A Minibinder for a Sel1 Repeat Family Protein

The target is a Sel1 repeat family protein from the SAR116 cluster, and the binder is a 79-residue minibinder.

Target sequence: MYREGKGVSKDYKAAVKRFNLSAAQGNAVAQYHLGVAYSFGLGVVPDYEIALKWYLKSAEHGNAFAQHHLSLLYYFGNGVPEDKKYAYMWAYLASLSGFEMAEQLRQVLTEQMTASQIDEALLLTKECKDRNFNGC

Starting binder sequence: EEEEEEELEEAEERFQKAMKKYEKVYSIFFTALAELAKLKNKKERKKLYKEAVKKLKEEGEFSPDFHEKFKKALEKLVE

Modelled complex:
């Protein structure tokens, strides 16, 4: 009965199928849910690179949950090389929507980064906002 | 057809519950990290670390990989 490791339960496969249809139509929430599914293996074989792609699509629509999860991927180096500057950027963007957990990560990163690194992350943030979240 | 739609709704509800469980675990983790980053007293840091680990265990099962990443991050801030 104990479920551990990969989320291989077929309990989630039907939900993922529904999310795929909605995400293909540009639904940012469904795109975020697919990111979660691939991050934790819910109804799919876990794959952080696929999760990253879905989170990026959702984040381009301004979805703060997806932006926060991107910050986690960069913070832990899951599916992408660890990069505190990008973790900081995505956490900061998510926190602008009032998302407290993203602000907590940003505070942690402030203690782990030099002032120069924070300045670089703020520049990345400005550039991302100028591109309307595209290509970040 | 009605049974398939009902099954899909139940599957989506189970997915949402799983997602909320992971989100709560992350919230506990990053709240603890933010507080540990501000504390300088080693005894207080160790107490907070132990409380955070207890809360994380109470919220449910982790994969060994996920649990280990949390533990390593918290240990770096305590040490």

Everything said here about structure and binding is what a structure prediction model expects, not a measurement, and real binding may differ.

The first design takes the starting binder as its parent sequence and carries F15L/E23D/A37E, all on binder helix 1. F15 packs among target residues Y12, A15, F19, H33, V36, A37 and L42. E23 only grazes target Y32 and M101, and A37 rests on target E111. The F15L/E23D/A37E variant is thought to leave this binder less able to bind the target. The model settles on no clear placement for it, so no new contacts can be read. Leucine is smaller than phenylalanine and not aromatic, which may matter in a pocket this crowded, but the three swaps are not separated.

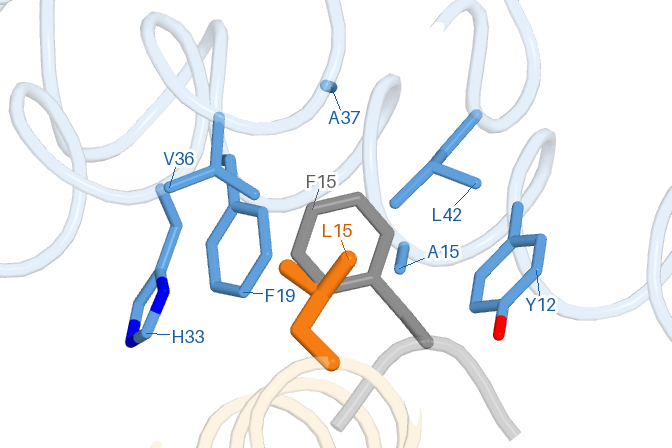
Close-up of F15L, with the old side chain in gray, the new one in orange, and target residues Y12, A15, F19, H33, V36, A37 and L42 in blue. These views use one predicted model apiece and draw its polar contacts as dashes; a bond that most other predictions lack is treated as absent in the text.

The next design tries E2M/Y22H/L77F on the same parent sequence. E2, near the start of helix 1, has no steady contact with the target. Y22, further along that helix, packs on target F40, and L77 on helix 3 just reaches target Q112. Binding to the target under E2M/Y22H/L77F is predicted to be improved, and this design becomes the parent sequence. H22 still packs on F40, F77 still only grazes Q112, and binder F29 now also meets target Y75. These small changes do not really explain the gain.

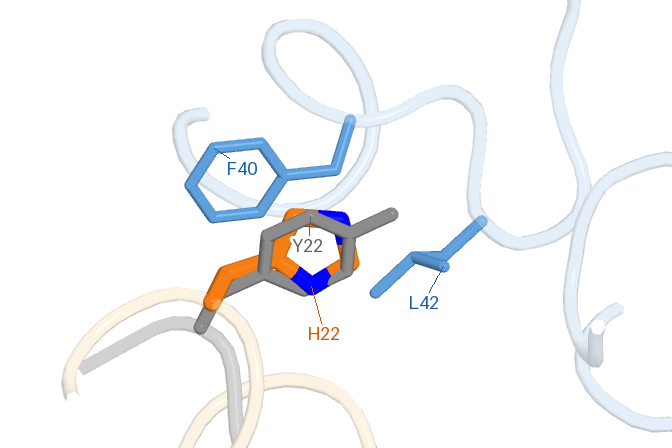
Close-up of Y22H beside target residues F40 and L42.

M19L/F62I comes next. M19, on helix 1, packs on target Y32, H33 and V36, while F62 sits in a loop without steady contact. Computationally, the binder carrying M19L/F62I binds comparably to the parent sequence, which stays in place. L19 keeps Y32 and V36 but loses H33. Elsewhere, binder R14 gains target Y12, while binder E12 loses F19 and binder F29 loses Y75. Leucine and methionine are both hydrophobic and similar in size, which probably makes them near equivalents here.

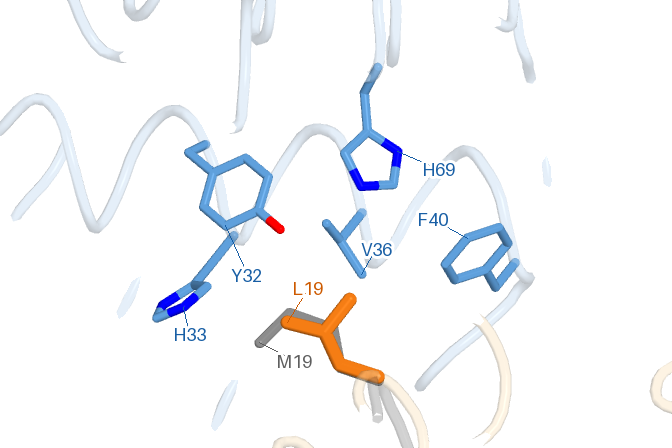
Close-up of M19L with target residues Y32, H33, V36, F40 and H69.

The next design is F30I/K69E. F30, on helix 1, packs on target L72 and L105. K69, on helix 3, packs on target F76 and hydrogen-bonds to target N78. Engagement of the target by the F30I/K69E variant is predicted to intensify, and both swaps are carried forward. I30 keeps L105, gives up L72, and picks up M101 and Q104. E69 keeps F76 but loses the bond to N78, and binder Y26 gains target H69. Isoleucine is smaller than phenylalanine yet still hydrophobic, which may suit this patch, though the pair was tested only together.

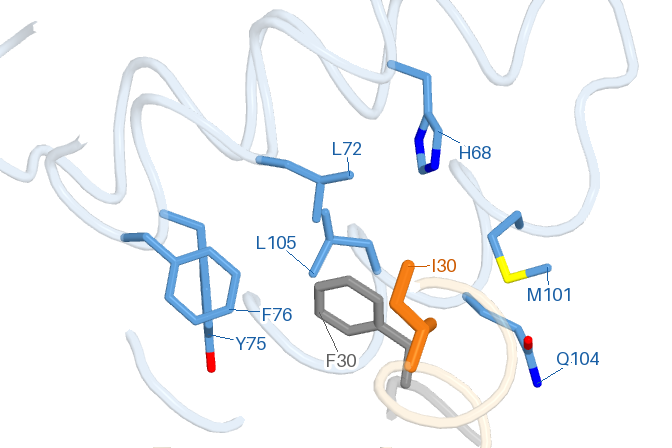
Close-up of F30I with target residues H68, L72, Y75, F76, M101, Q104 and L105.

A11F/F29Y changes two more helix 1 positions. A11 lightly touches target D11, A14 and A15; F29 packs on target Y75 and F76. So, the A11F/F29Y variant versus the parent sequence: the variant is predicted to bind much weaker, and it is set aside. F11 packs on D11, and Y29 keeps F76 but loses Y75. Binder E12 loses its packing on target R18, A18 loses L42, and E69 loses F76. A large hydrophobic ring against a charged aspartate is a doubtful match, although Y29 could equally be at fault.

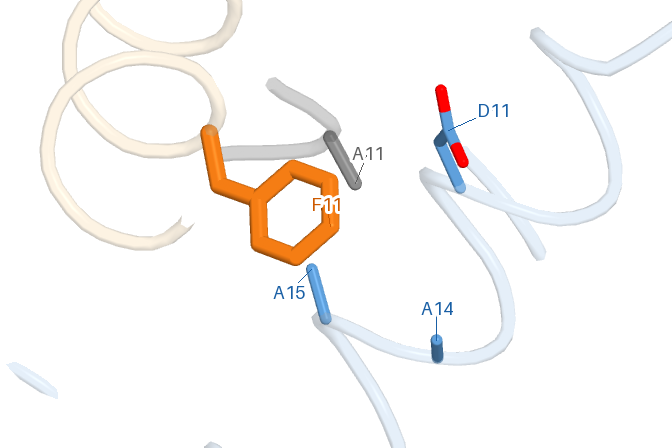
Close-up of A11F with target residues D11, A14 and A15.

E9T/F66Q/E69K follows. E9 on helix 1 and F66 on helix 3 have no steady contact, while E69 packs on target F76. With E9T/F66Q/E69K, this binder is predicted to grip the target better, and it becomes the parent sequence, with lysine restored at 69. Q66 now hydrogen-bonds to target N78. K69 does the same, and also bonds to the backbone of F76 while packing on its side chain. Binder F15 gains target A15. Polar side chains that can pair with N78 are a plausible source of the gain, while T9 still touches nothing steadily.

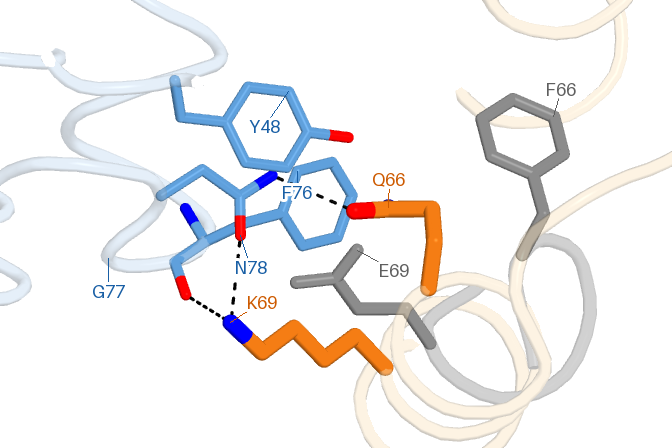
Close-up of F66Q and E69K with target residues Y48, F76, G77 and N78.

On this new parent sequence, R14N/A18T/F70P is tried. R14 forms a salt bridge with target D11, and A18 packs on target Y12 and L42, both from helix 1. F70, on helix 3, packs on target F76. The R14N/A18T/F70P variant is thought to leave this binder less able to bind the target, so the parent sequence stands. N14 has only a hydrogen bond to D11. T18 keeps its packing and adds a hydrogen bond to Y12, P70 still meets F76, and binder Q66 loses N78. Asparagine carries no charge to offer D11, which may account for part of the loss.

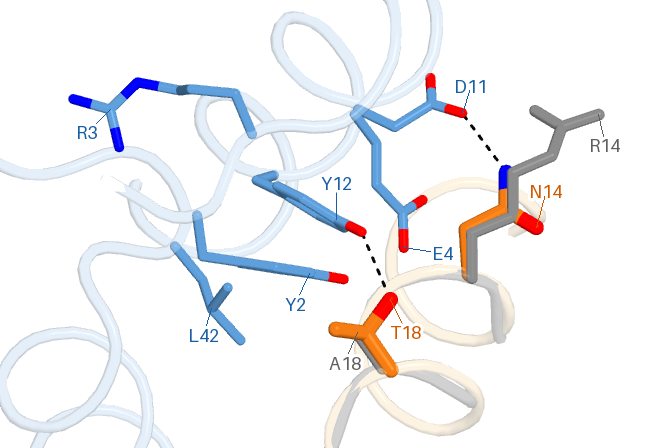
Close-up of R14N and A18T with target residues Y2, R3, E4, D11, Y12 and L42.

E12Q/F29H/K69R comes next. On helix 1, E12 packs on target A15 and F19 and forms a salt bridge with target R18, while F29 packs on Y75 and F76. K69, on helix 3, holds F76 and N78. Binding to the target under E12Q/F29H/K69R is predicted to be badly impaired, and the swaps are dropped. Q12 keeps only A15, H29 keeps only F76, and R69 barely reaches N78. Binder Q66 also loses N78. Neutral glutamine cannot form the salt bridge with R18, a likely contributor among several losses.

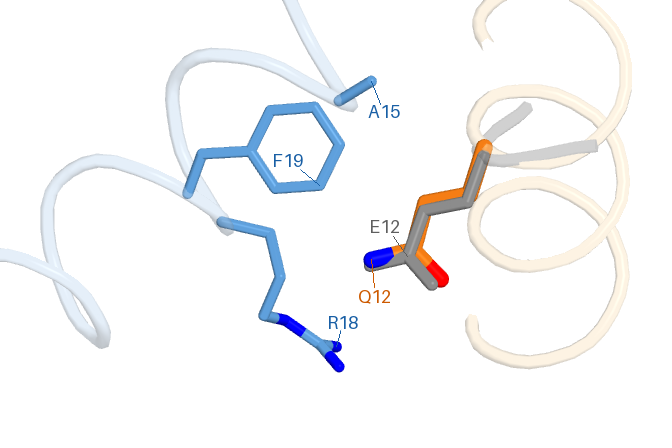
Close-up of E12Q with target residues A15, R18 and F19.

F29M/L33M/K76H is next. F29 packs on target Y75 and F76, and L33, one turn further along helix 1, packs on Y75 and V108. K76, on helix 3, lies near target K84, a like charge. Computationally, the binder carrying F29M/L33M/K76H binds comparably to the parent sequence, which is kept. M29 holds F76 but not Y75, M33 keeps both its contacts, and H76 packs on target Q112. Binder T31 gains a hydrogen bond to Q104, and K69 one to the backbone of G77. Methionine is also hydrophobic, which probably explains the tolerance.

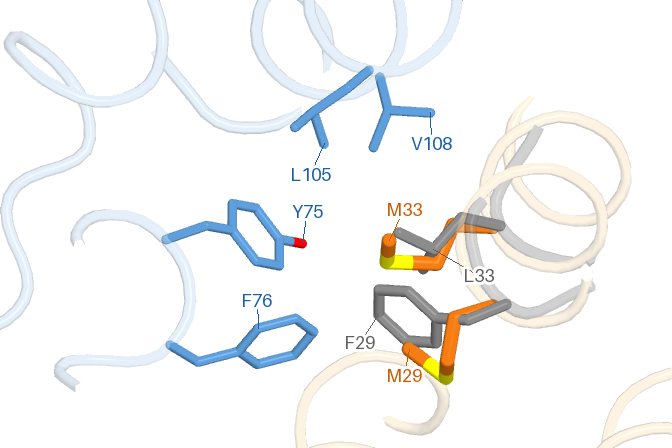
Close-up of F29M and L33M with target residues Y75, F76, L105 and V108.

H22F/I30S/A34M changes three helix 1 positions. H22 packs on target F40, I30 packs on M101, Q104 and L105, and A34 lightly touches Q104 and V108. Engagement of the target by the H22F/I30S/A34M variant is predicted to wane, and the parent sequence remains. F22 still packs on F40, and M34 packs on Q104 and Q107, but S30 keeps only M101. Binder E23 stops packing on H69. Serine is small and polar, so it likely fills the hydrophobic patch near L105 poorly.

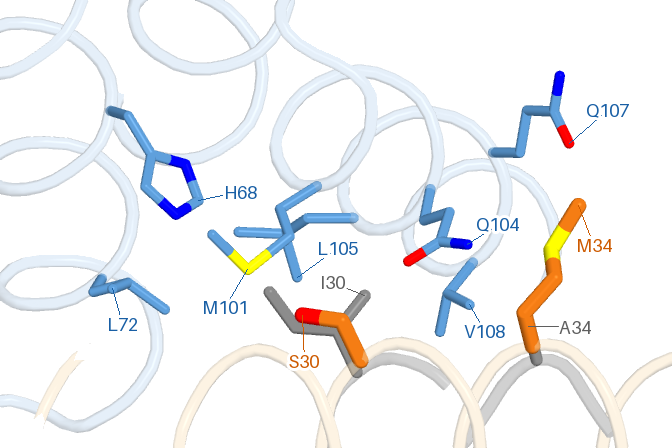
Close-up of I30S and A34M with target residues H68, L72, M101, Q104, L105, Q107 and V108.

S27N/F29V returns to the middle of helix 1. S27 only brushes target M101; F29 packs on Y75 and F76. So, the S27N/F29V variant versus the parent sequence: the two are predicted to bind about the same, and no swap is kept. N27 packs on M101, and V29 keeps F76 without Y75. Binder I30 gains L72, A37 gains E111, and Q66 gains a hydrogen bond to Y48, while E23 loses its packing on H69. Valine is smaller but still hydrophobic, which may be enough here.

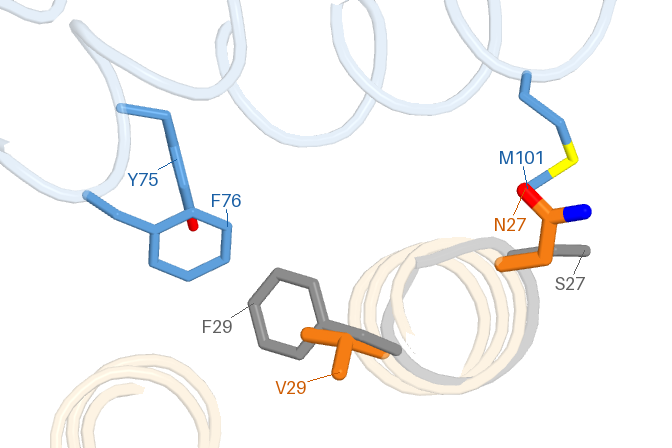
Close-up of S27N and F29V with target residues Y75, F76 and M101.

Y26H/K69E pairs the two long helices of the interface. Y26, on helix 1, packs on target F40, H69 and L72. K69, on helix 3, packs on F76 and hydrogen-bonds to its backbone and to N78. With Y26H/K69E, this binder is predicted to grip the target far worse, and it is rejected. H26 keeps only L72. E69 keeps F76 and N78 but loses the backbone bond, while binder E23 loses H69 and Q66 loses N78. Histidine's smaller ring probably covers less of the surface that tyrosine spans, though K69E may share the blame.

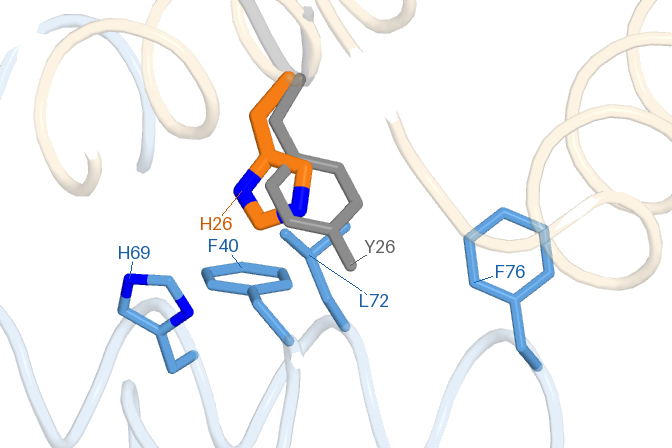
Close-up of Y26H with target residues F40, H69, L72 and F76.

H22Y/F29L puts back the starting tyrosine at 22, where H22 packs on target F40, and alters F29, which packs on Y75 and F76. The H22Y/F29L variant is thought to leave this binder about as able to bind the target, so the parent sequence is unchanged. Y22 still packs on F40, and L29 keeps F76 but not Y75. Binder K69 gains a bond to the backbone of G77, and E23 loses its packing on H69. Both new residues keep the general character of the old ones, aromatic at 22 and hydrophobic at 29.

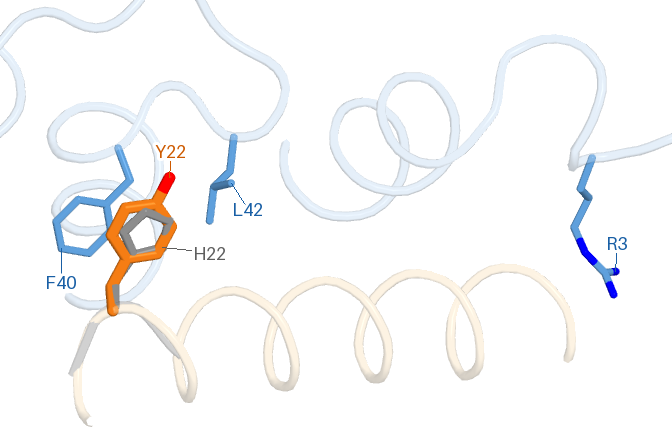
Close-up of H22Y with target residues R3, F40 and L42.

F15L/E23K/E61Q tests leucine at 15 again, with new partners. F15 packs on the same seven target residues as at the outset. E23 hydrogen-bonds to target Y32 and H69 and packs on H69, and E61 lies in a loop without steady contact. Binding to the target under F15L/E23K/E61Q is predicted to be impaired, and the parent sequence holds. L15 loses H33, V36 and A37. K23 loses its bond to H69, and Q61 barely reaches M1. Binder Q16, M19 and H22 gain H33, A37 and L42 respectively, but A18 loses L42 and M19 loses Y32. Leucine's smaller side chain plausibly leaves the pocket less well filled.

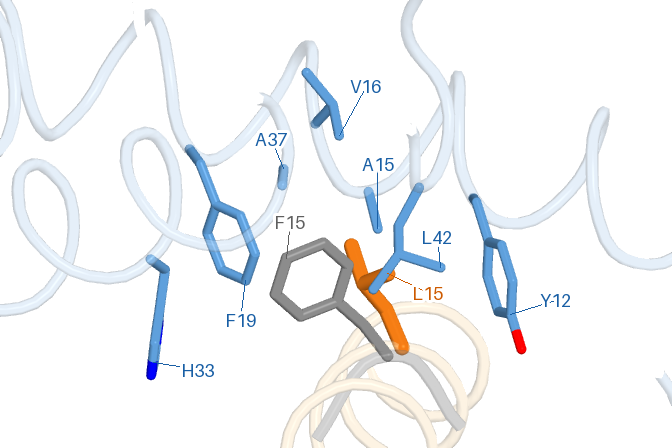
Close-up of F15L with target residues Y12, A15, V16, F19, H33, A37 and L42.

E23D/I30L/E61R makes milder changes on helix 1 and one in the loop. E23 bonds to target Y32 and H69, I30 packs on M101, Q104 and L105, and E61 has no steady contact. Computationally, the binder carrying E23D/I30L/E61R binds comparably to the parent sequence, which is retained. D23 keeps its bond to H69 but loses Y32, L30 trades Q104 for L72, and R61 touches nothing steadily. Aspartate preserves the charge and leucine the hydrophobic character, which fits the small effect.

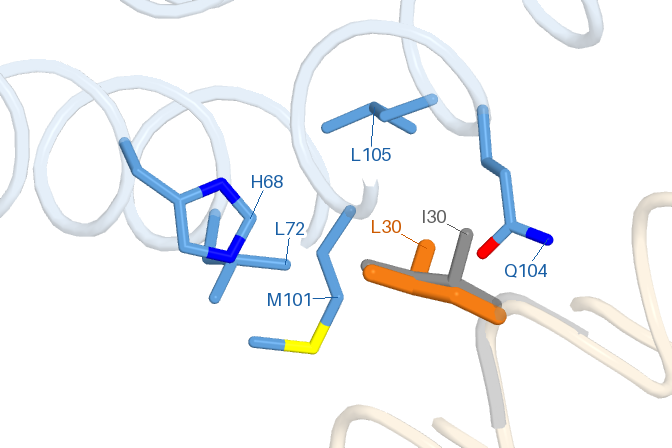
Close-up of I30L with target residues H68, L72, M101, Q104 and L105.

F15Y/E23R/K69A alters three contacting positions. F15 fills its pocket of seven target residues, E23 bonds to Y32 and H69, and K69 holds F76 and N78. Engagement of the target by the F15Y/E23R/K69A variant is predicted to wane, and the swaps are not adopted. Y15 loses V36 but adds hydrogen bonds to the backbone of H33 and A37. R23 leaves its old partners for F65, and A69 keeps only F76. Binder Q66 gains Y48, while A11 loses D11 and E12 loses F19. Alanine has no polar group to replace lysine's hydrogen bonds, a likely part of the loss.

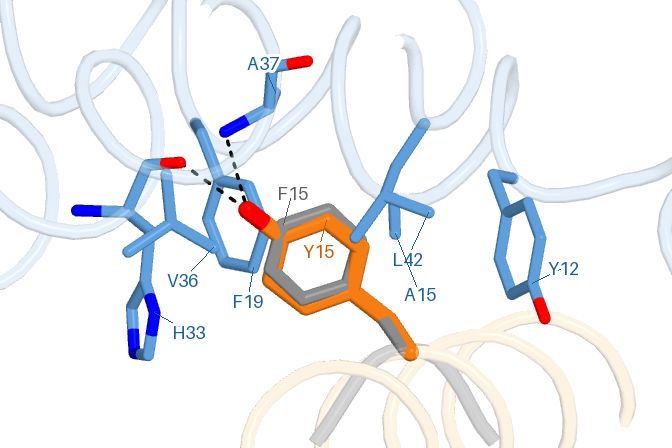
Close-up of F15Y with target residues Y12, A15, F19, H33, V36, A37 and L42.

The best design overall is therefore the E9T/F66Q/E69K variant, which also carries E2M, Y22H, L77F and F30I. It is predicted to bind far better than the starting binder.

Final binder sequence: EMEEEEELTEAEERFQKAMKKHEKVYSIFITALAELAKLKNKKERKKLYKEAVKKLKEEGEFSPDQHEKFKKALEKFVE

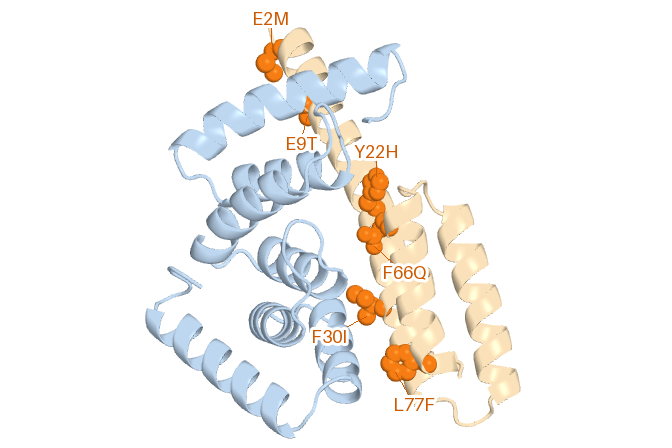
The whole final complex, with the target in pale blue, the binder in pale orange, and the side chains that differ from the start shown as orange spheres.

The predictions favor a binder whose first helix lays a hydrophobic stripe along the target, flanked by charges. Position 15 is best left as phenylalanine: leucine twice and tyrosine once came with losses, always alongside other swaps. Position 26 seems to want tyrosine, and 22 an aromatic ring facing target F40, with histidine and tyrosine about equal. Positions 19, 29, 30 and 33 want hydrophobic side chains but tolerate changes among them; serine at 30, and tyrosine or histidine at 29, appeared only in weaker designs.

Around that stripe, the predictions favor glutamate at 12 facing target R18, arginine at 14 facing target D11, and an acidic residue at 23 near target Y32 and H69. On helix 3, glutamine at 66 and lysine at 69 suit target N78, with phenylalanine at 70 against target F76. The case for lysine is mixed, since glutamate at 69 once accompanied a gain. What to avoid is losing these charges, putting small polar residues in the hydrophobic stripe, or placing bulk at 11. Because nearly every swap was tested in company, these remain leanings rather than rules.